# Editing a minibinder against a Breznakia phage head-tail adapter protein

The target was a phage head-tail adapter protein from unclassified Breznakia.

Target sequence: MLTLKIEAQRPMQSKVDFVELYALSSAKQMIKMEESMRNHEYKNCMIQIRCDEQSCRIEITGANYQMTSIVSYDYKSKNILNYQYERGVK

Starting binder: DLEGLRKGMEENLEGLSEEELEDRLFQFYYRYSAVAMRRAGRNSPRARRLLQRAYSSLKRAVLTGDRKYYREAREYGLQAIRALEEEEAQ

Here is the predicted structure of the unmutated complex.
Amino acid sequence: MLTLKIEAQRPMQSKVDFVELYALSSAKQMIKMEESMRNHEYKNCMIQIRCDEQSCRIEITGANYQMTSIVSYDYKSKNILNYQYERGVK
Amino acid sequence: DLEGLRKGMEENLEGLSEEELEDRLFQFYYRYSAVAMRRAGRNSPRARRLLQRAYSSLKRAVLTGDRKYYREAREYGLQAIRALEEEEAQ
């Protein structure tokens, strides 16, 4: 059974929330394609995603904003197992 | 504006692909957040809470691919629009 845990919500910040959703979608795609690295700018934030065979590390950096999170997954099934913020949002 | 956002969210979503659902709900969340910040100002805490719930559902939907969470995000978004419409009808 897939169990997904999401840490407590941060205060709503519409731009950075949208960037996080985009980065999550990108990480999910990278897992399926077995892609190890993406770097690009989106909505004035820099998104860096680094994946290995166990997890993807997402780093988003913008003006006065930094988020780091980890998506854990099963390499064979590509199913996502866990999503955690590394240092708390904000 | 709010009417256009509401019409877009009232369409039947069951025939859409996962990518189409993500795009529709990402655009709804982004546009709604911008409108809510301008219209609600400091006096619409209910709409802000509903938007947070929609965002949490969208994260879970993207990570799991489970249509249940897309439907939950849609419902919370519509409730947020209703909250703003009730405030404007004063």
């Amino acid at each position: 059974m897939l169990t997904l845990k999401i840490e407590a919500q941060r205060p709503m910040q519409s731009k950075v929330d949208f960037v996080e959703l985009y980065a999550l979608s990108s990480a999910k795609q990278m897992i399926k394609m077995e892609e190890s690295m993406r770097n690009h700018e989106y909505k004035n934030c820099m998104i860096q995603i680094r994946c290995d065979e166990q997890s993807c590390r997402i780093e988003i950096t913008g003006a006065n904003y930094q988020m780091t999170s980890i998506v854990s997954y099963d390499y064979k099934s590509k199913n996502i197992l866990n999503y955690q913020y590394e240092r708390g949002v904000k | 504006d709010l009417e256009g956002l509401r019409k877009g969210m009232e369409e039947n979503l069951e025939g859409l692909s996962e990518e189409e659902l993500e795009d529709r709900l990402f655009q709804f969340y982004y546009r709604y957040s911008a409108v809510a910040m301008r219209r609600a100002g400091r006096n619409s805490p209910r709409a802000r809470r509903l938007l947070q719930r929609a965002y949490s559902s969208l994260k879970r939907a993207v990570l799991t691919g489970d249509r249940k969470y897309y439907r939950e995000a849609r419902e919370y978004g519509l409730q947020a629009i209703r909250a703003l419409e009730e405030e404007e009808a004063q």

All structures and binding effects here were predicted by computer, not measured in a lab.

## Tyr29Lys

Binder Tyr29, on helix 2, lay against target Asp17 and hydrogen-bonded to it. Following Tyr29Lys, the binder was predicted to bind less tightly, so the starting design remained the baseline. The variant could not be placed reliably. Lysine can pair with aspartate, but apparently that did not compensate for the lost ring.

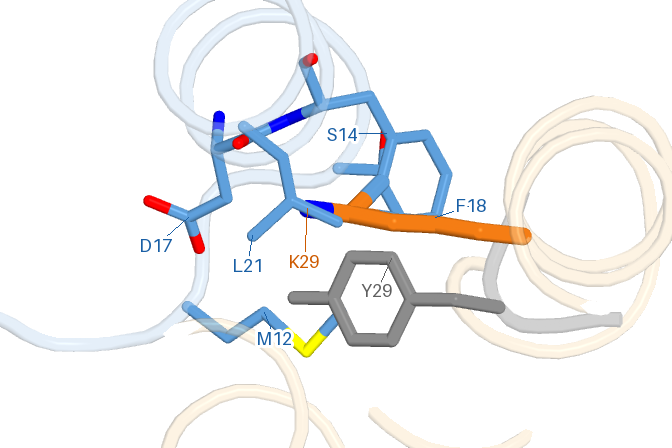
Tyr29Lys near target Asp17 and Phe18, with the old side chain gray, the new one orange and target residues blue. In every panel, a dashed line is a polar contact in that particular model; the text counts only contacts that most of the models share.

## Phe26Asp

Binder Phe26, also on helix 2, rested on target Phe18 and Leu21. With Phe26Asp applied, predicted binding was reduced, and the edit was dropped. No dependable pose emerged, plausibly because burying a carboxylate against hydrophobic side chains is costly.

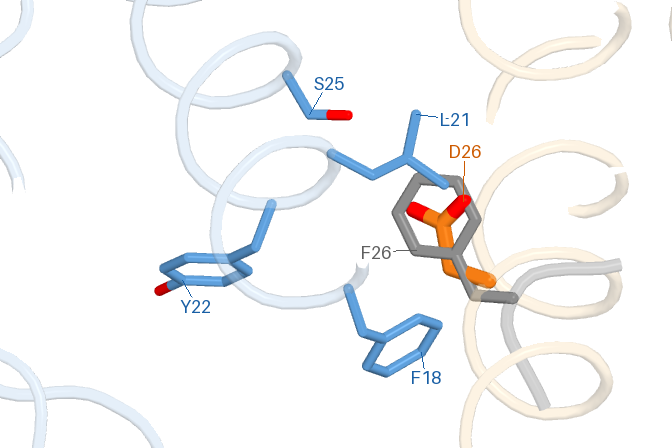
Phe26Asp beside target Phe18 and Leu21.

## Ser56His

On helix 3, binder Ser56 had no consistent target partner. Ser56His made essentially no difference to modelled binding and was not kept. Histidine found no lasting contact either.

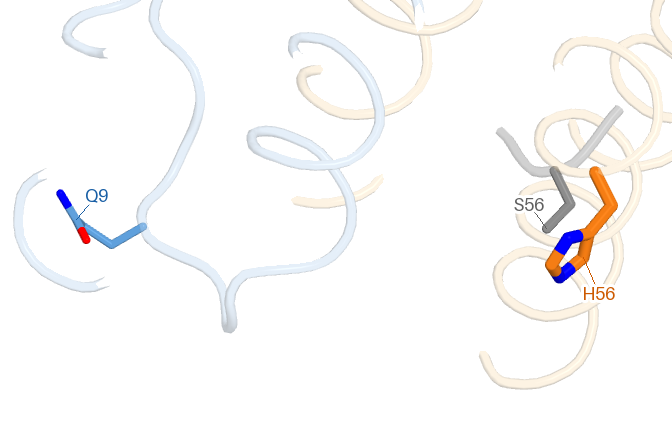
Ser56His near target Gln9.

## Leu63Asn

Binder Leu63, on helix 3, nestled among target Leu4, Ile80 and Tyr83. The computed binding call for Leu63Asn was a large loss, and leucine stayed. The variant's placement was uncertain, but a polar amide likely suited this greasy patch poorly.

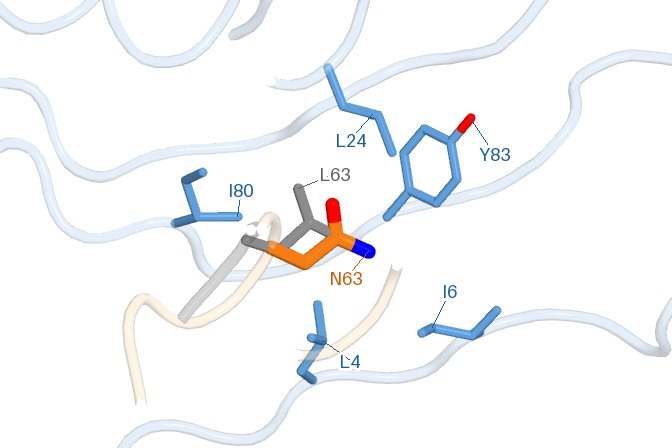
Leu63Asn laid onto the earlier design's pose, with target Leu4, Ile80 and Tyr83.

## Phe26Met

This edit replaced the binder ring covering target Phe18 and Leu21. I'd call Phe26Met neutral for predicted binding, and it was not adopted. Methionine kept both partners and reached target Tyr22 and Ser25, while binder Tyr29 lost target Asp17. Aromaticity appeared dispensable here.

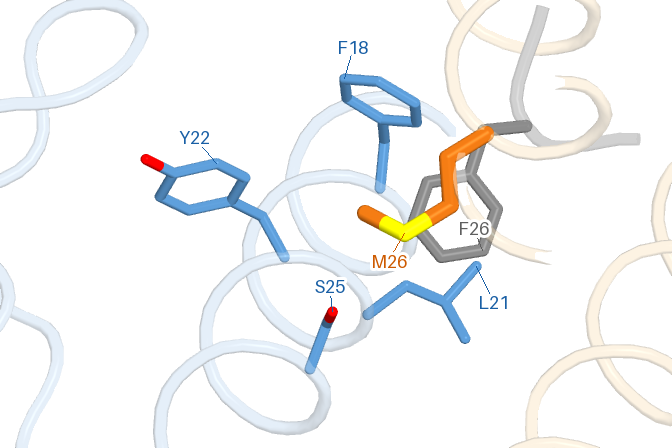
Phe26Met with target Phe18, Leu21, Tyr22 and Ser25.

## Lys59Ala

From helix 3, binder Lys59 lay along target Leu21 and Leu24 and hydrogen-bonded to target Tyr85. Placed in the baseline, Lys59Ala seemed highly unfavorable to predicted binding and was discarded. No trustworthy pose remained; alanine was perhaps too small to replace the packing of lysine's carbon chain.

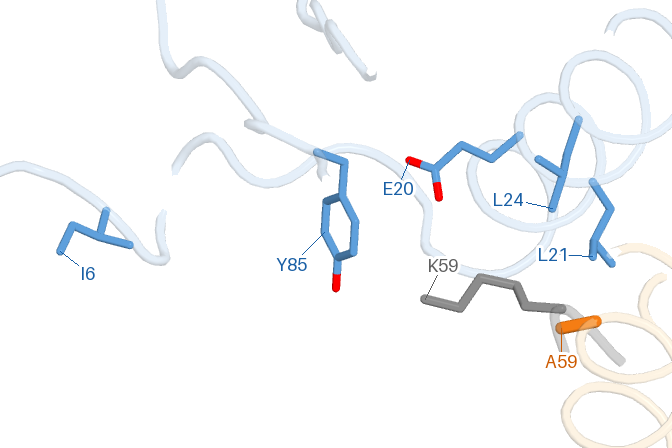
Lys59Ala near target Leu21, Leu24 and Tyr85.

## Tyr55Glu

Binder Tyr55, on helix 3, touched target Asp17 and Leu21 and hydrogen-bonded to target Glu20. Following Tyr55Glu, the binder was expected to bind far less tightly, so tyrosine stayed. The complex was poorly defined. Losing the ring and bringing negative charge toward acidic neighbors may both have hurt.

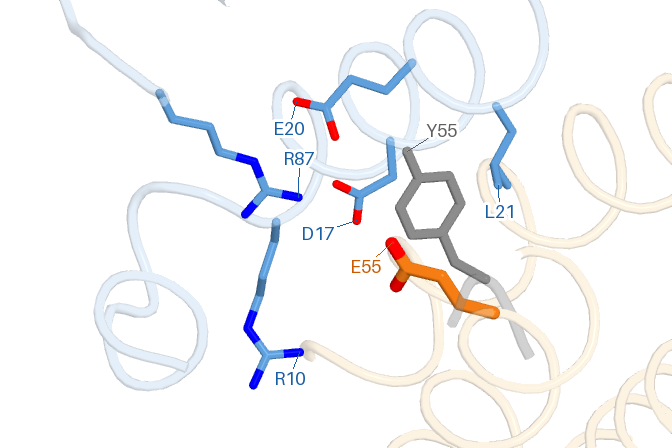
Tyr55Glu beside target Asp17, Glu20 and Leu21.

## Leu58Ala

Binder Leu58, on helix 3, leaned on target Leu21. With Leu58Ala applied, modelled binding was maintained, and the baseline stood. Alanine still touched target Leu21, and binder Val62 now did too, possibly making up for the lost bulk.

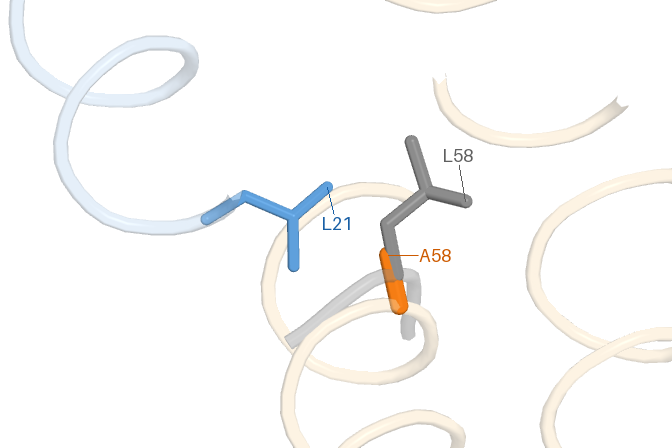
Leu58Ala next to target Leu21.

## Lys59Val

This edit removed the binder lysine that contacted target Leu21, Leu24 and Tyr85. Lys59Val left predicted binding about the same and was not carried forward. Valine sat against target Leu24 and Tyr83, without the hydrogen bond to Tyr85. Alongside the alanine result, this suggested that nonpolar bulk mattered more than charge.

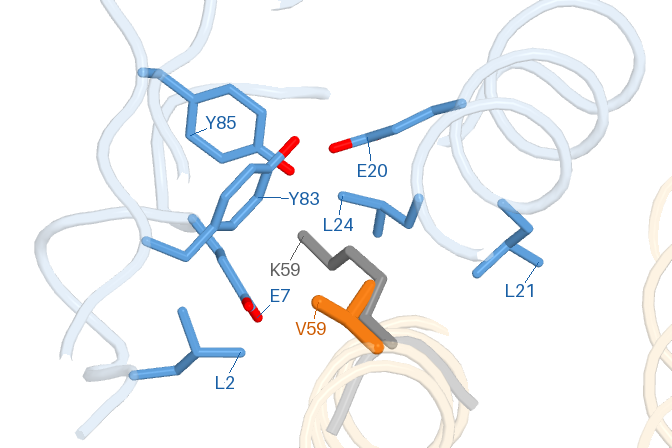
Lys59Val with target Leu24, Tyr83 and Tyr85.

## Tyr29Leu

Binder Tyr29 engaged target Asp17 through packing and a hydrogen bond. The computed binding call for Tyr29Leu was a gain, making this variant the baseline. Leucine met target Phe18 instead, the binder shifted, and binder Tyr30 gained a hydrogen bond to target Lys43. Since lysine had fared worse, hydrophobic contact was a likely reason, though the repositioning may have contributed.

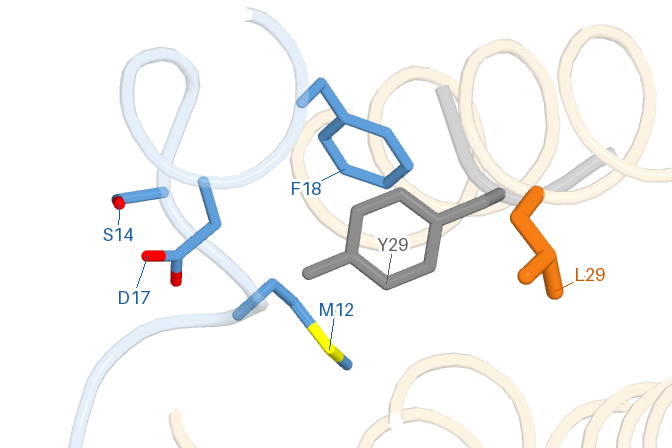
Tyr29Leu near target Asp17 and Phe18.

## Phe26Trp

In the new baseline, binder Phe26 touched target Phe18, Leu21, Tyr22 and Tyr42. I'd call Phe26Trp a heavy loser for predicted binding, and it was rejected. Tryptophan kept the same partners, so those contacts did not explain the drop. The larger ring may have crowded the interface, as contacts along binder helix 3 rearranged.

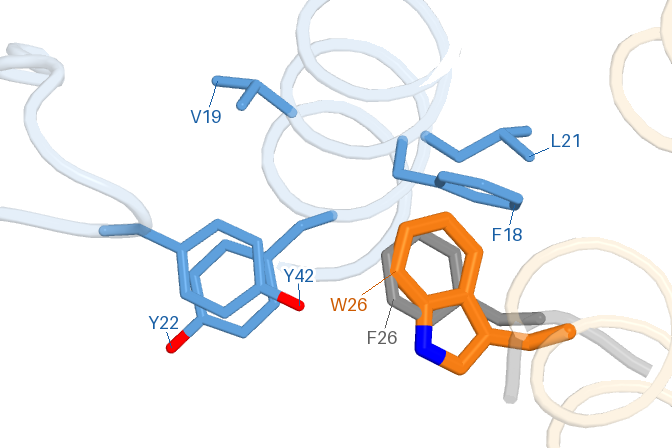
Phe26Trp among target Phe18, Leu21, Tyr22 and Tyr42.

## Glu22Gln

Binder Glu22, on helix 2, made a hydrogen bond to target Ser25 and a salt bridge with target Lys28. In the modelled baseline, Glu22Gln seemed unfavorable to binding and was dropped. Glutamine preserved the hydrogen bond but not the salt bridge. With the shape so similar, the missing charge was the probable cause.

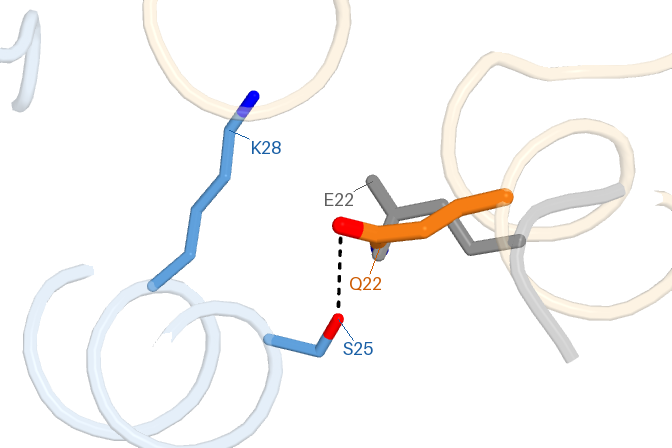
Glu22Gln with target Ser25 and Lys28.

## Val35Ile

Binder Val35, on helix 2, made no persistent target contact. Following Val35Ile, the binder was predicted to bind more tightly, and the edit joined Tyr29Leu in the baseline. Isoleucine also stayed off the target. Binder Ser33 gained a hydrogen bond to the backbone of target Gln13, while binder Tyr30 lost its bond to target Lys43. The benefit was presumably indirect; the contacts offered no clear explanation.

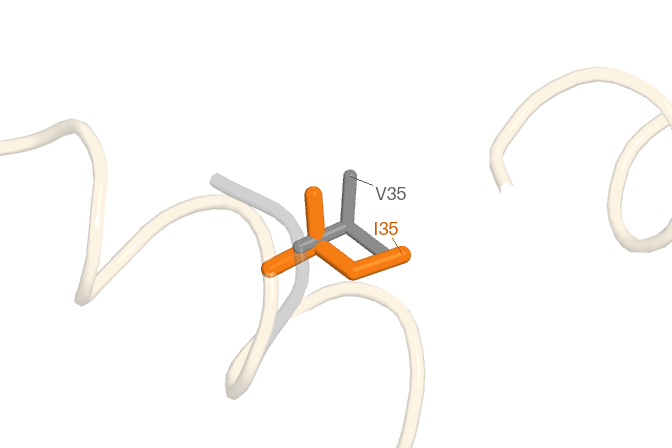
Val35Ile, with no target residue close enough to draw.

## Leu58Glu

Binder Leu58 still rested against target Leu21. With Leu58Glu applied, computed binding was sharply reduced, leaving the baseline unchanged. Glutamate touched the same leucine, but the binder moved, and its Glu22 and Ser33 lost their hydrogen bonds to the target. A charge on this nonpolar surface probably disturbed the fit.

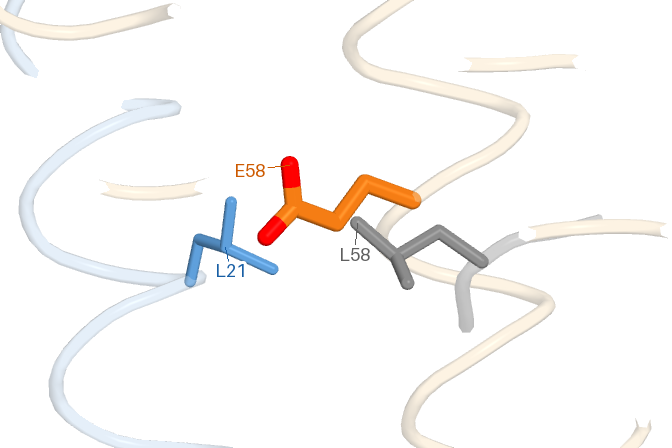
Leu58Glu beside target Leu21.

## Val62Met

Binder Val62, on helix 3, contacted target Leu21 and Leu24, with a backbone hydrogen bond to target Lys28. Val62Met impaired predicted binding and was set aside. Methionine retained those interactions and added target Ser25, but binder Phe26, Ser33 and Ala36 lost contacts. The longer side chain may have nudged helix 2 away.

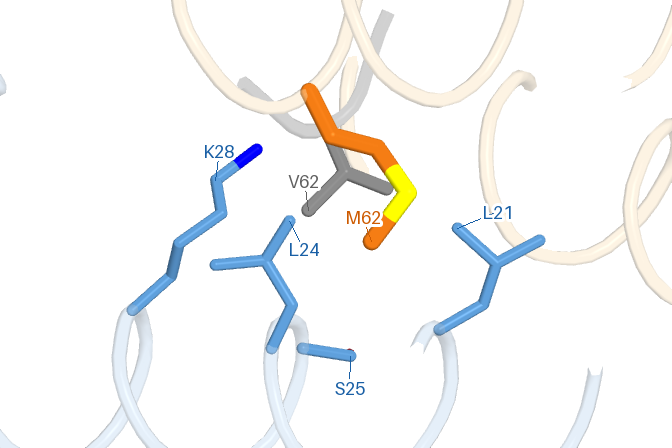
Val62Met near target Leu21, Leu24, Ser25 and Lys28.

## Leu58Val

This edit shortened the binder leucine facing target Leu21. The modelled binding call for Leu58Val was a large loss, so leucine remained. Valine still reached that partner, but binder Ala36 and Arg48 lost target Met12. Alanine had been tolerated, albeit in an earlier baseline, so I'd suspect valine's branching near the helix backbone more than its size.

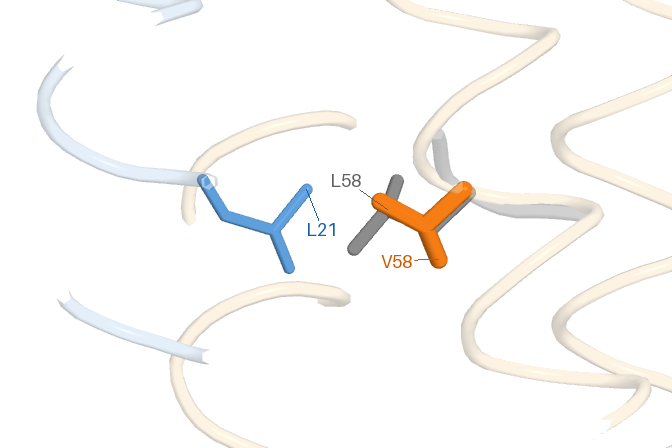
Leu58Val next to target Leu21.

## Gln79Glu

Binder Gln79, on helix 4, had no regular contact with the target. I'd call Gln79Glu neutral for computed binding, and it was not retained. Glutamate likewise stayed clear, probably too distant for its charge to matter.

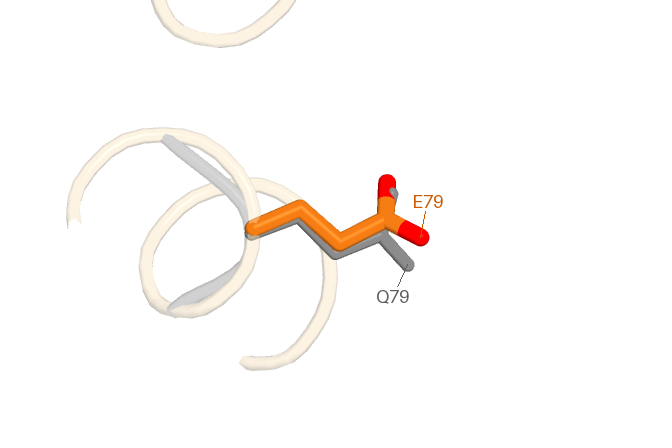
Gln79Glu, with the old binder laid onto the new pose and no target residue near enough to show.

## Phe26Ile

Binder Phe26 lay among target Phe18, Leu21, Tyr22 and Tyr42. Placed in the baseline, Phe26Ile seemed favorable to predicted binding and was kept. Isoleucine gave up target Tyr42 but held the rest, and the pose shifted, bringing binder Tyr30 and Ser33 against target Lys15. A compact hydrophobe may have seated better than a ring or a flexible methionine.

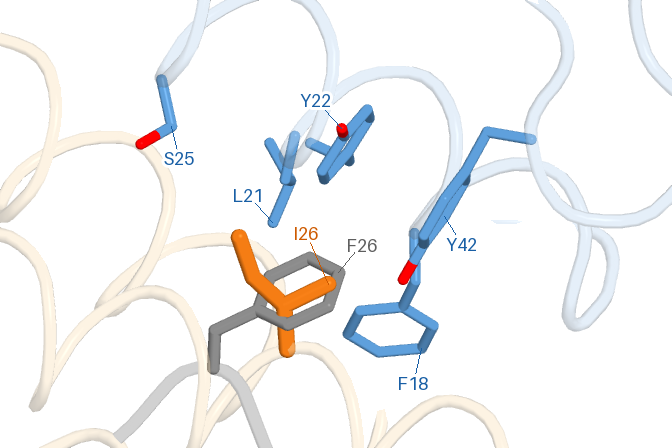
Phe26Ile with target Phe18, Leu21, Tyr22 and Tyr42.

## What this target wants from a binder

The best design was Phe26Ile+Tyr29Leu+Val35Ile, predicted to bind far better than the start, with a confidently modelled interface.

Final sequence: DLEGLRKGMEENLEGLSEEELEDRLIQFLYRYSAIAMRRAGRNSPRARRLLQRAYSSLKRAVLTGDRKYYREAREYGLQAIRALEEEEAQ

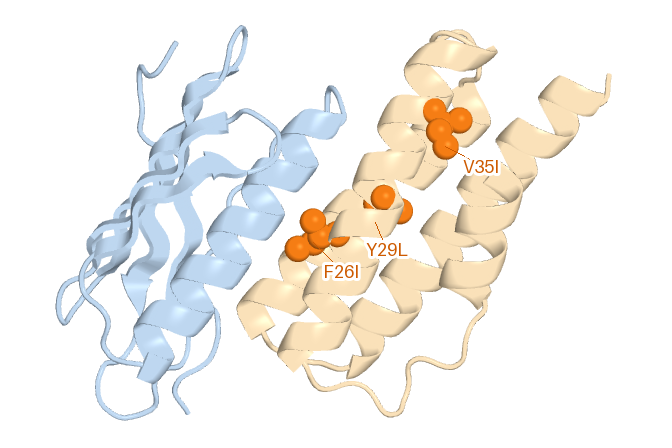
The final complex, with the target pale blue, the binder pale orange and the side chains of Phe26Ile+Tyr29Leu+Val35Ile as orange spheres.

The predictions favored well-fitted hydrophobic side chains on binder helices 2 and 3, covering target Phe18, Leu21 and Leu24. On the binder, that meant isoleucine at 26, leucine at 29, leucine or possibly alanine at 58, and valine at 62. Position 59 accepted lysine or valine, while Leu63 covered the patch around target Ile80. Isoleucine at binder position 35 helped without a direct contact.

They also favored keeping binder Glu22 charged opposite target Lys28, and binder Tyr55 for its packing and hydrogen bonding near target Asp17 and Glu20.

The binder changes they argued against were acids at 26, 55 or 58, lysine at 29 and asparagine at 63. Hydrophobicity alone was not enough: tryptophan at 26, valine at 58, alanine at 59 and methionine at 62 all weakened predicted binding, so size and shape appeared to matter too.